The target is a DUF3253 domain-containing protein from Burkholderiales.

Target sequence: MRADDRREIEAIATAILGHLQTYPLAADSAAGVAQWWLGPPHDGASLHQVEQALEVLVARGVLRRLRLSDGGILYSQVLPTQQ

Starting nanobody, numbered sequentially along the chain: QVQLQESGGGLVQAGGSLRLSCAASGSIFSHFPNGWYRQAPGKEREFVAAILSGGRTNYADSVKGRFTISRDNAKNTVYLQMNSLKPEDTAVYYCAVRDFSIPYGLYWGQGTQVTVSS

The two are predicted to dock like this:
Amino acid sequence: MRADDRREIEAIATAILGHLQTYPLAADSAAGVAQWWLGPPHDGASLHQVEQALEVLVARGVLRRLRLSDGGILYSQVLPTQQ
Amino acid sequence: QVQLQESGGGLVQAGGSLRLSCAASGSIFSHFPNGWYRQAPGKEREFVAAILSGGRTNYADSVKGRFTISRDNAKNTVYLQMNSLKPEDTAVYYCAVRDFSIPYGLYWGQGTQVTVSS
Repeated sequence: MRADDRREIEAIATAILGHLQTYPLAADSAAGVAQWWLGPPHDGASLHQVEQALEVLVARGVLRRLRLSDGGILYSQVLPTQQ
Repeated sequence: QVQLQESGGGLVQAGGSLRLSCAASGSIFSHFPNGWYRQAPGKEREFVAAILSGGRTNYADSVKGRFTISRDNAKNTVYLQMNSLKPEDTAVYYCAVRDFSIPYGLYWGQGTQVTVSS
């Protein structure tokens, strides 16, 4: 991943964390995050960029994945007091 | 429970305008994100627009510049102003509420038909 792309992915990840600071129990698919959690300037982020940002946060232990029965994935916060 | 009632659909010529409304019971739009989805025959339901916490808005690329979402907190109602309508905007339009206090909280209305003739 190029440095420019990494910085944009980090900015999206920071916006996701900001949403979770307001709504700690929120959980959504990557499409839902793109549609409902991110406004300007991140409202133009591609689904792939949003997925990359979510996966960065999973790798850091901030989010976890929940696999749905239809194969879909939801992302939710790993709450600090329960780690 | 949230109950959602859409209205304002109908038949309109290409280039025309419609305003959709969605009234909610049991919750208030000012505290939760609200939005619109649409579904054309034989296609999957797709995102159209949302009004987020704090009043920020988000739009599908296909409707940016043509559609405007807004909300009237006193009437507990969200609107979709649709301008410069195209035949490809023909769909059933659904009001939605995102409830971030519940994991994956998303509620739908019954839908209102919009038909754009050329």

Every structure and effect on binding below is a computed prediction, presumably a reasonable guess but not a measurement.

The first round changes the binder's CDR1 with H31F, which is predicted to weaken binding. H31 only grazes target Y23, and with phenylalanine there the nanobody has no reliable placement on the target. So light a contact does little to explain the loss. The starting design remains the incumbent.

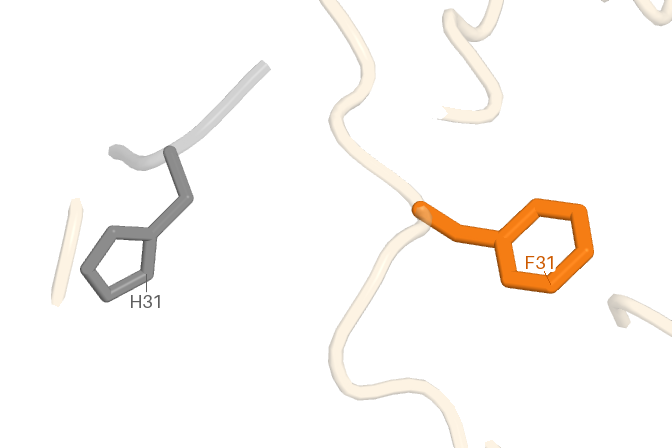
H31F laid onto the earlier pose, with the old side chain gray and the new one orange; target residues, otherwise blue, are too distant to be drawn. Dashes in these pictures mark polar contacts in a single prediction; the description keeps to bonds found in a majority of the models.

Next come N58G and S101G, and together they weaken predicted binding. Binder N58, in CDR2, hydrogen bonds to the backbone of target A34, Q35 and L38, while S101 in CDR3 just brushes target L25. The variant's pose is uncertain. Glycine has no side chain to make the asparagine's bonds, a likely cost, though either change could contribute.

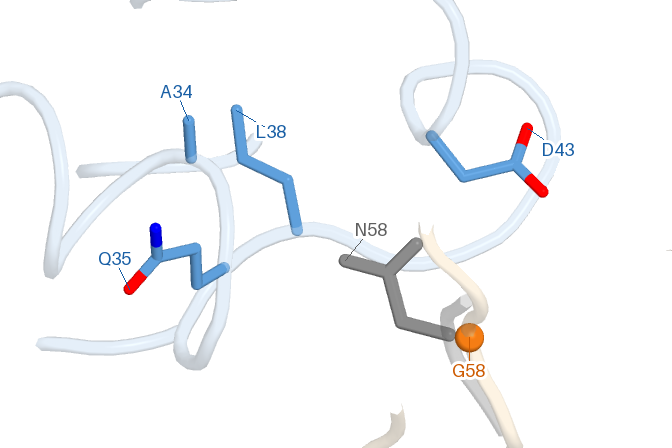
N58G overlaid on the earlier pose, beside target A34, Q35, L38 and D43.

Pairing T57S with R98S is also expected to weaken binding. Binder T57 hardly reaches target P40, but R98 in CDR3 forms a salt bridge with target D28, hydrogen bonds to the A27 backbone and rests against W36. No clear binding mode emerges afterward, plausibly because serine is too short to replace arginine and carries no charge.

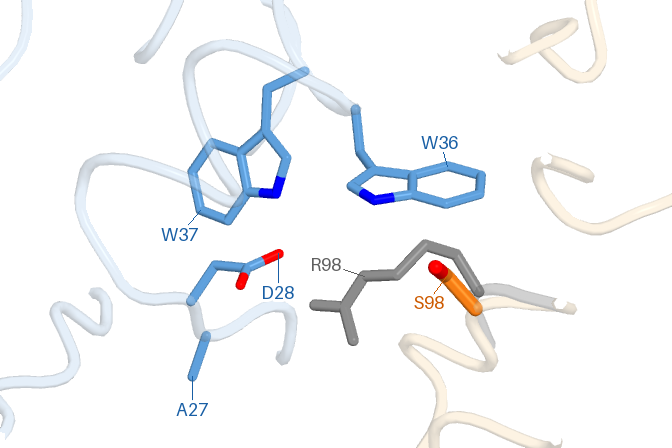
R98S on the earlier pose, with target A27, D28, W36 and W37.

Round four combines G35T, N58D and Y104L, and the prediction is weaker binding. Binder G35 sits at the edge of target W36, and Y104 in CDR3 lies against target L74 while bonding backbone to backbone with A27. The new contacts are unresolved. One suspect among the three is aspartate at 58, which cannot donate hydrogen bonds as asparagine does.

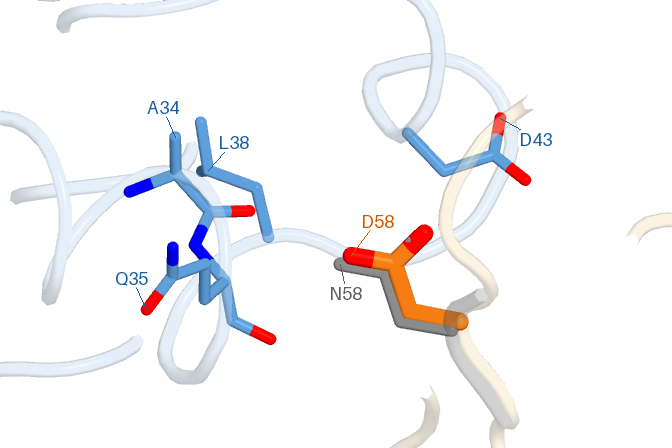
N58D superimposed on the earlier pose, near target A34, Q35, L38 and D43.

S30R and S101N together are predicted to strengthen binding, and both pass into the new incumbent. Binder position 30, in CDR1, makes no lasting target contact as serine or arginine. N101 keeps a glancing contact with target L25 and adds another with Y23. These small differences do not clearly explain the gain or show which change is responsible.

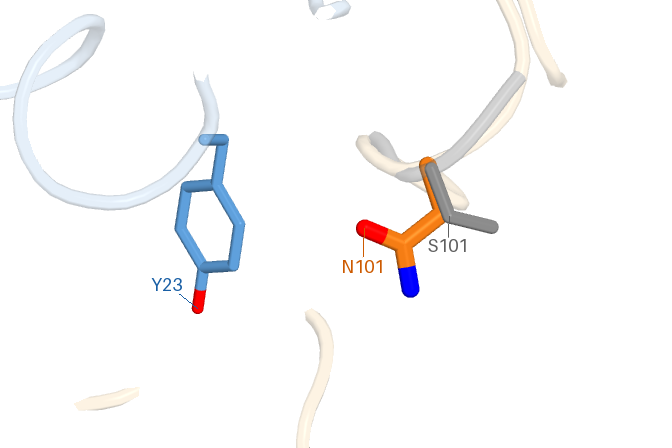
S101N next to target Y23.

With N58W and N101Y, modelled binding weakens sharply. In the incumbent, N58 hydrogen bonds to the backbone of target Q35 and L38, and N101 skims target Y23 and L25. The variant cannot be placed with confidence. Two bulky rings replace two compact amides, which may crowd the interface as well as remove the bonds at 58.

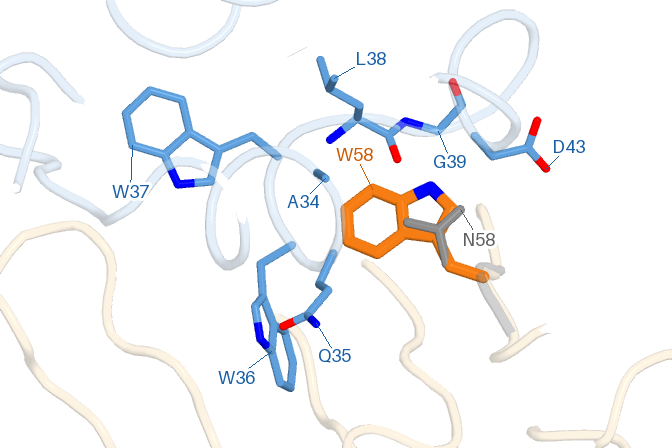
N58W laid over the earlier pose, among target A34 through G39 and D43.

Round seven tries N34D and L52Q, a pair predicted to weaken binding greatly. Binder L52 in CDR2 presses against target W36, which N34 in CDR1 only grazes. No dependable pose results. A polar glutamine may cover the tryptophan ring less well than leucine, and the new negative charge at 34 could carry its own cost.

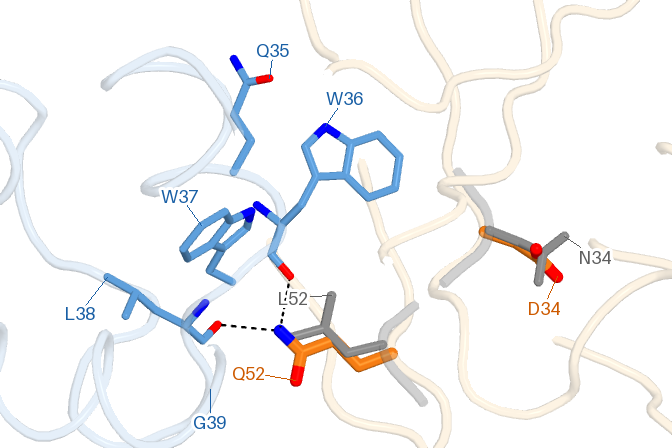
L52Q and N34D with target Q35 through G39.

N58H, made alone, is expected to weaken binding. The asparagine's bonds to the backbone of target Q35 and L38 give way to an uncertain arrangement. Histidine can form hydrogen bonds too, so polarity alone seems insufficient. The size and geometry of the amide probably matter.

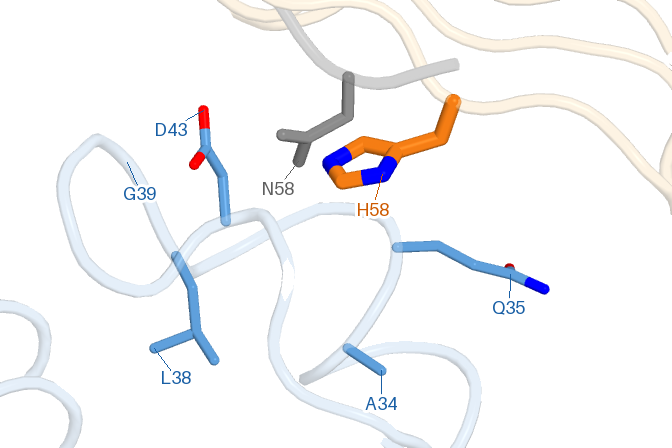
N58H beside target A34, Q35, L38, G39 and D43.

Another single change, R98A, weakens predicted binding by a wide margin. Alanine can neither form the salt bridge with target D28 nor offer a long side chain to target W36, and the complex has no well-defined pose. The loss belongs to this position, although charge and reach disappear together and cannot be told apart.

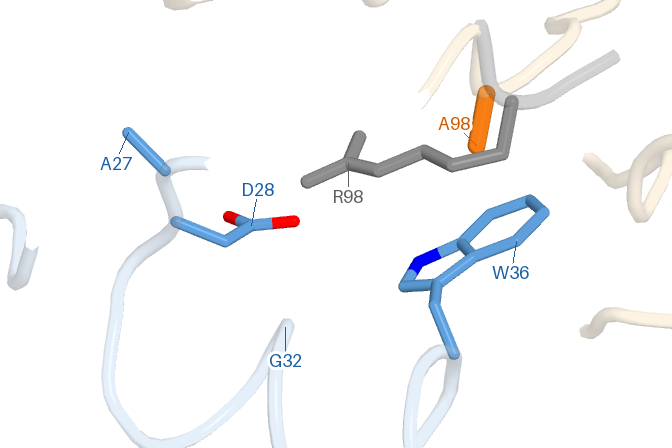
R98A with target A27, D28, G32 and W36.

Round ten brings H31Y, P103Y and Y104F, and computed binding weakens. Binder H31 lightly touches target Y23, and P103 does the same at target L25 and A27. Binder Y104 holds its backbone bond to target A27 and leans on D28 and L74. Where the new rings would sit is unclear. Losing proline might loosen CDR3, but the effects are not separable.

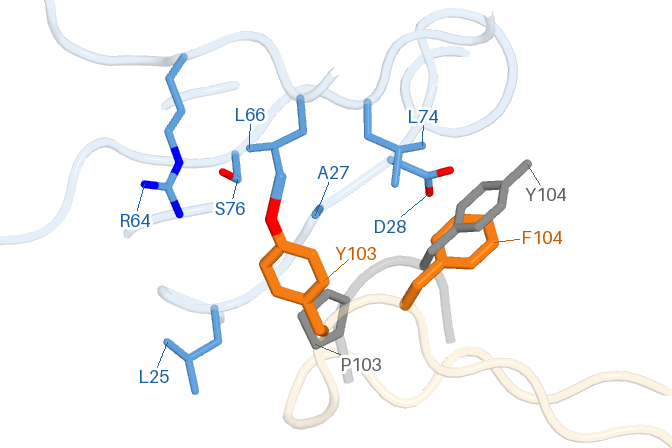
Y104F and P103Y near target residues including L25, A27, D28 and L74.

F32Y, F100R and L106Y are predicted to weaken binding severely. Binder F100, in CDR3, nestles among target H19, Y23, A26, W36 and W37. Binder F32 rests on target Y23, and L106 just reaches W36. The variant finds no convincing fit. Putting a charged arginine into that largely aromatic patch is a plausible cause, though the two tyrosines may share the blame.

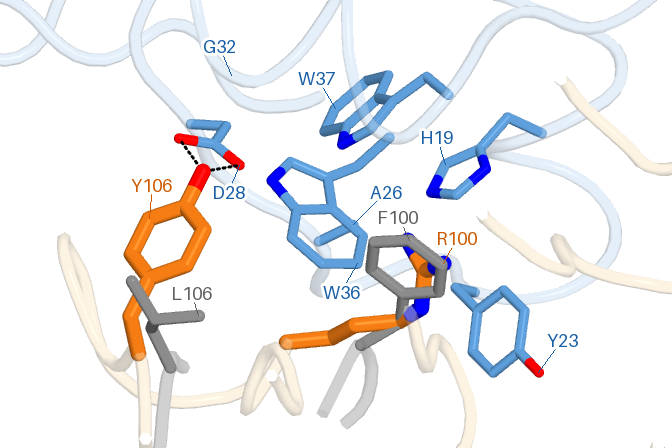
F100R and L106Y with target residues including H19, Y23, A26, W36 and W37.

Round twelve makes R98K alone, which is predicted to strengthen binding greatly and joins the incumbent. Lysine keeps both the salt bridge to target D28 and the contact with W36, while binder Y104 stops leaning on D28. The contacts do not account for so large a gain. Perhaps lysine's slimmer tip fits the space better while supplying the same charge.

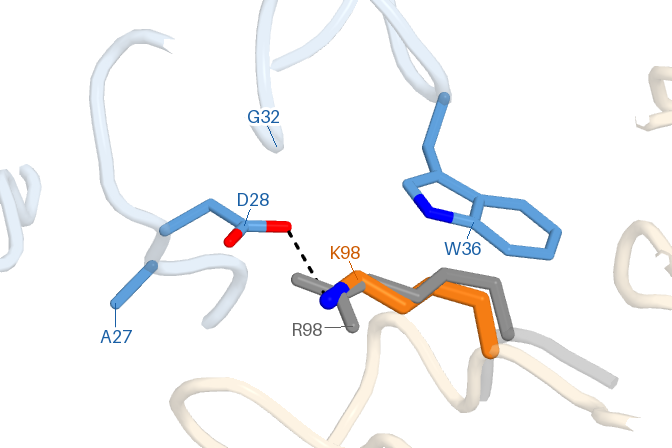
R98K beside target A27, D28, G32 and W36.

The combination of N34T, L52M and Y104I strengthens modelled binding, and all three carry forward. Each keeps its predecessor's role: T34 grazes target W36, M52 lies against it, and I104 retains the backbone bond to target A27 and the contact with L74. A backbone bond needs no particular side chain, which may be why the tyrosine ring is dispensable here.

Elsewhere, binder R56 gains a hydrogen bond to the target W36 backbone and a contact with G39. Binder N58 regains its bond to target A34, and F100 loses touch with target W37. The benefit may come from CDR2 settling differently, but no single change can claim it.

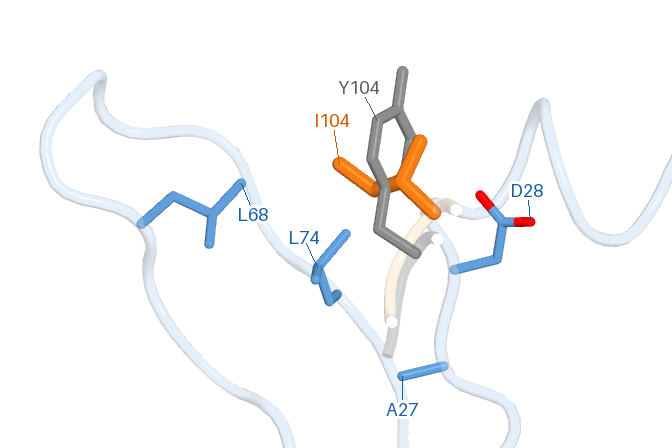
Y104I with target A27, D28, L68 and L74.

N58G, F100L and L106I together leave predicted binding far weaker. In the incumbent, N58 bonds to the backbone of target A34 and Q35, F100 meets target H19, Y23 and W36, and L106 also presses on W36. The variant's placement is unreliable. Both CDR3 replacements remain hydrophobic, so shape may matter there, although losing the amide at 58 could explain much of the drop.

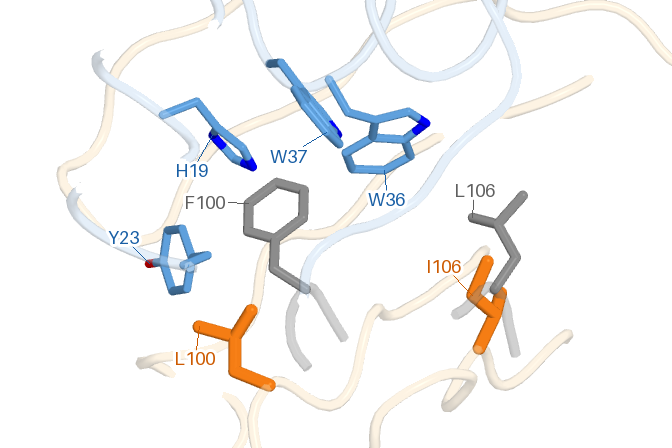
F100L and L106I overlaid on the earlier pose, with target H19, Y23, W36 and W37.

Round fifteen pairs M52F with K98N and is expected to weaken binding substantially. Binder M52 and K98 both lie against target W36, and K98 also pairs with the charge of target D28. No trustworthy pose remains. A short, neutral asparagine cannot keep that salt bridge, which fits the earlier losses with serine and alanine at 98.

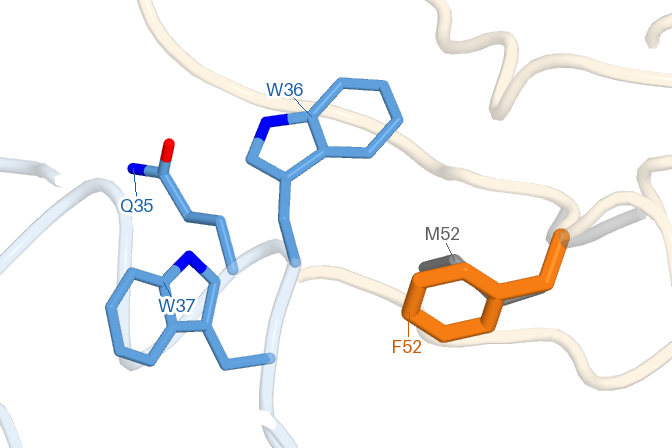
M52F on the earlier pose, near target Q35, W36 and W37.

T34I with M52F is predicted to strengthen binding, making this variant the incumbent. Binder I34 still only brushes target W36, while F52 takes over the methionine's contact with it, possibly benefiting from ring-to-ring packing. Binder F100 recovers target W37, and R56 gives up its bond to the W36 backbone. The gain belongs to the pair, but it suggests that K98N was the main problem in the previous round.

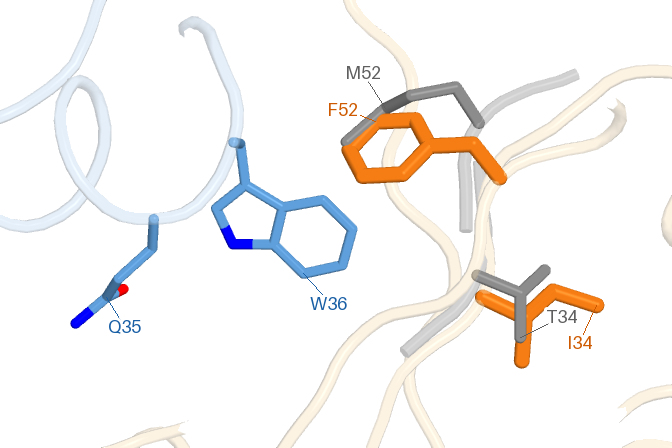
M52F and T34I beside target Q35 and W36.

With R56I and K98H, computed binding becomes much weaker. Binder R56, in CDR2, hydrogen bonds to the backbone of target L38 and lies along G39 and P40, while K98 engages target D28 and W36. The new interface is undetermined. Isoleucine's side chain cannot hydrogen bond, and histidine is shorter than lysine and mostly uncharged, so either change could hurt.

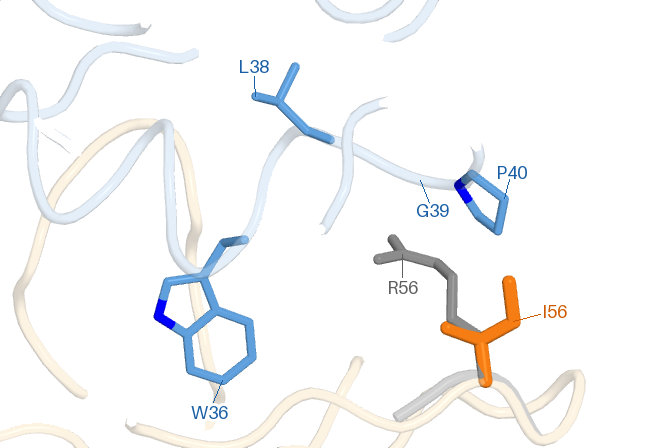
R56I superimposed on the earlier pose, with target W36, L38, G39 and P40.

The best design overall is the one from round sixteen, carrying S30R, N34I, L52F, R98K, S101N and Y104I. Together these changes are predicted to strengthen binding greatly over the starting nanobody.

Final sequence: QVQLQESGGGLVQAGGSLRLSCAASGSIFRHFPIGWYRQAPGKEREFVAAIFSGGRTNYADSVKGRFTISRDNAKNTVYLQMNSLKPEDTAVYYCAVKDFNIPIGLYWGQGTQVTVSS

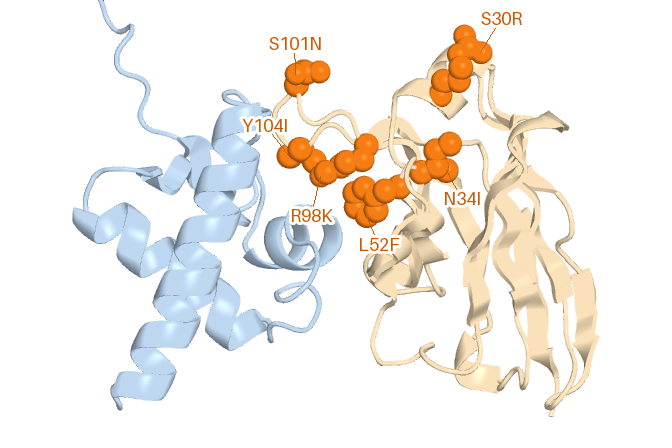
The final complex, with the target pale blue, the binder pale orange and side chains that differ from the start as orange spheres.

The predictions favor a binder that surrounds target W36 with aromatic and other nonpolar surfaces. Binder P33, Y37, F47, A50, F52, F100 and L106 all contribute, and Y37 adds a hydrogen bond. Leucine, methionine and phenylalanine each serve at position 52. F100 extends the patch to target H19, Y23 and W37, and its ring looks worth keeping, though it was only replaced alongside other changes.

Beside that patch, the predictions favor a long, positive side chain at binder position 98 to meet target D28, with lysine well ahead of arginine. In CDR2 they favor asparagine at 58 and probably arginine at 56, both hydrogen bonding to the target backbone. Binder position 104 supplies a backbone bond to target A27 and a nonpolar contact with L74, for which isoleucine is enough.

The changes to avoid, by the same predictions, are removing the charge at 98, replacing the asparagine at 58 and, less certainly, putting polar or charged side chains at 52 or 100.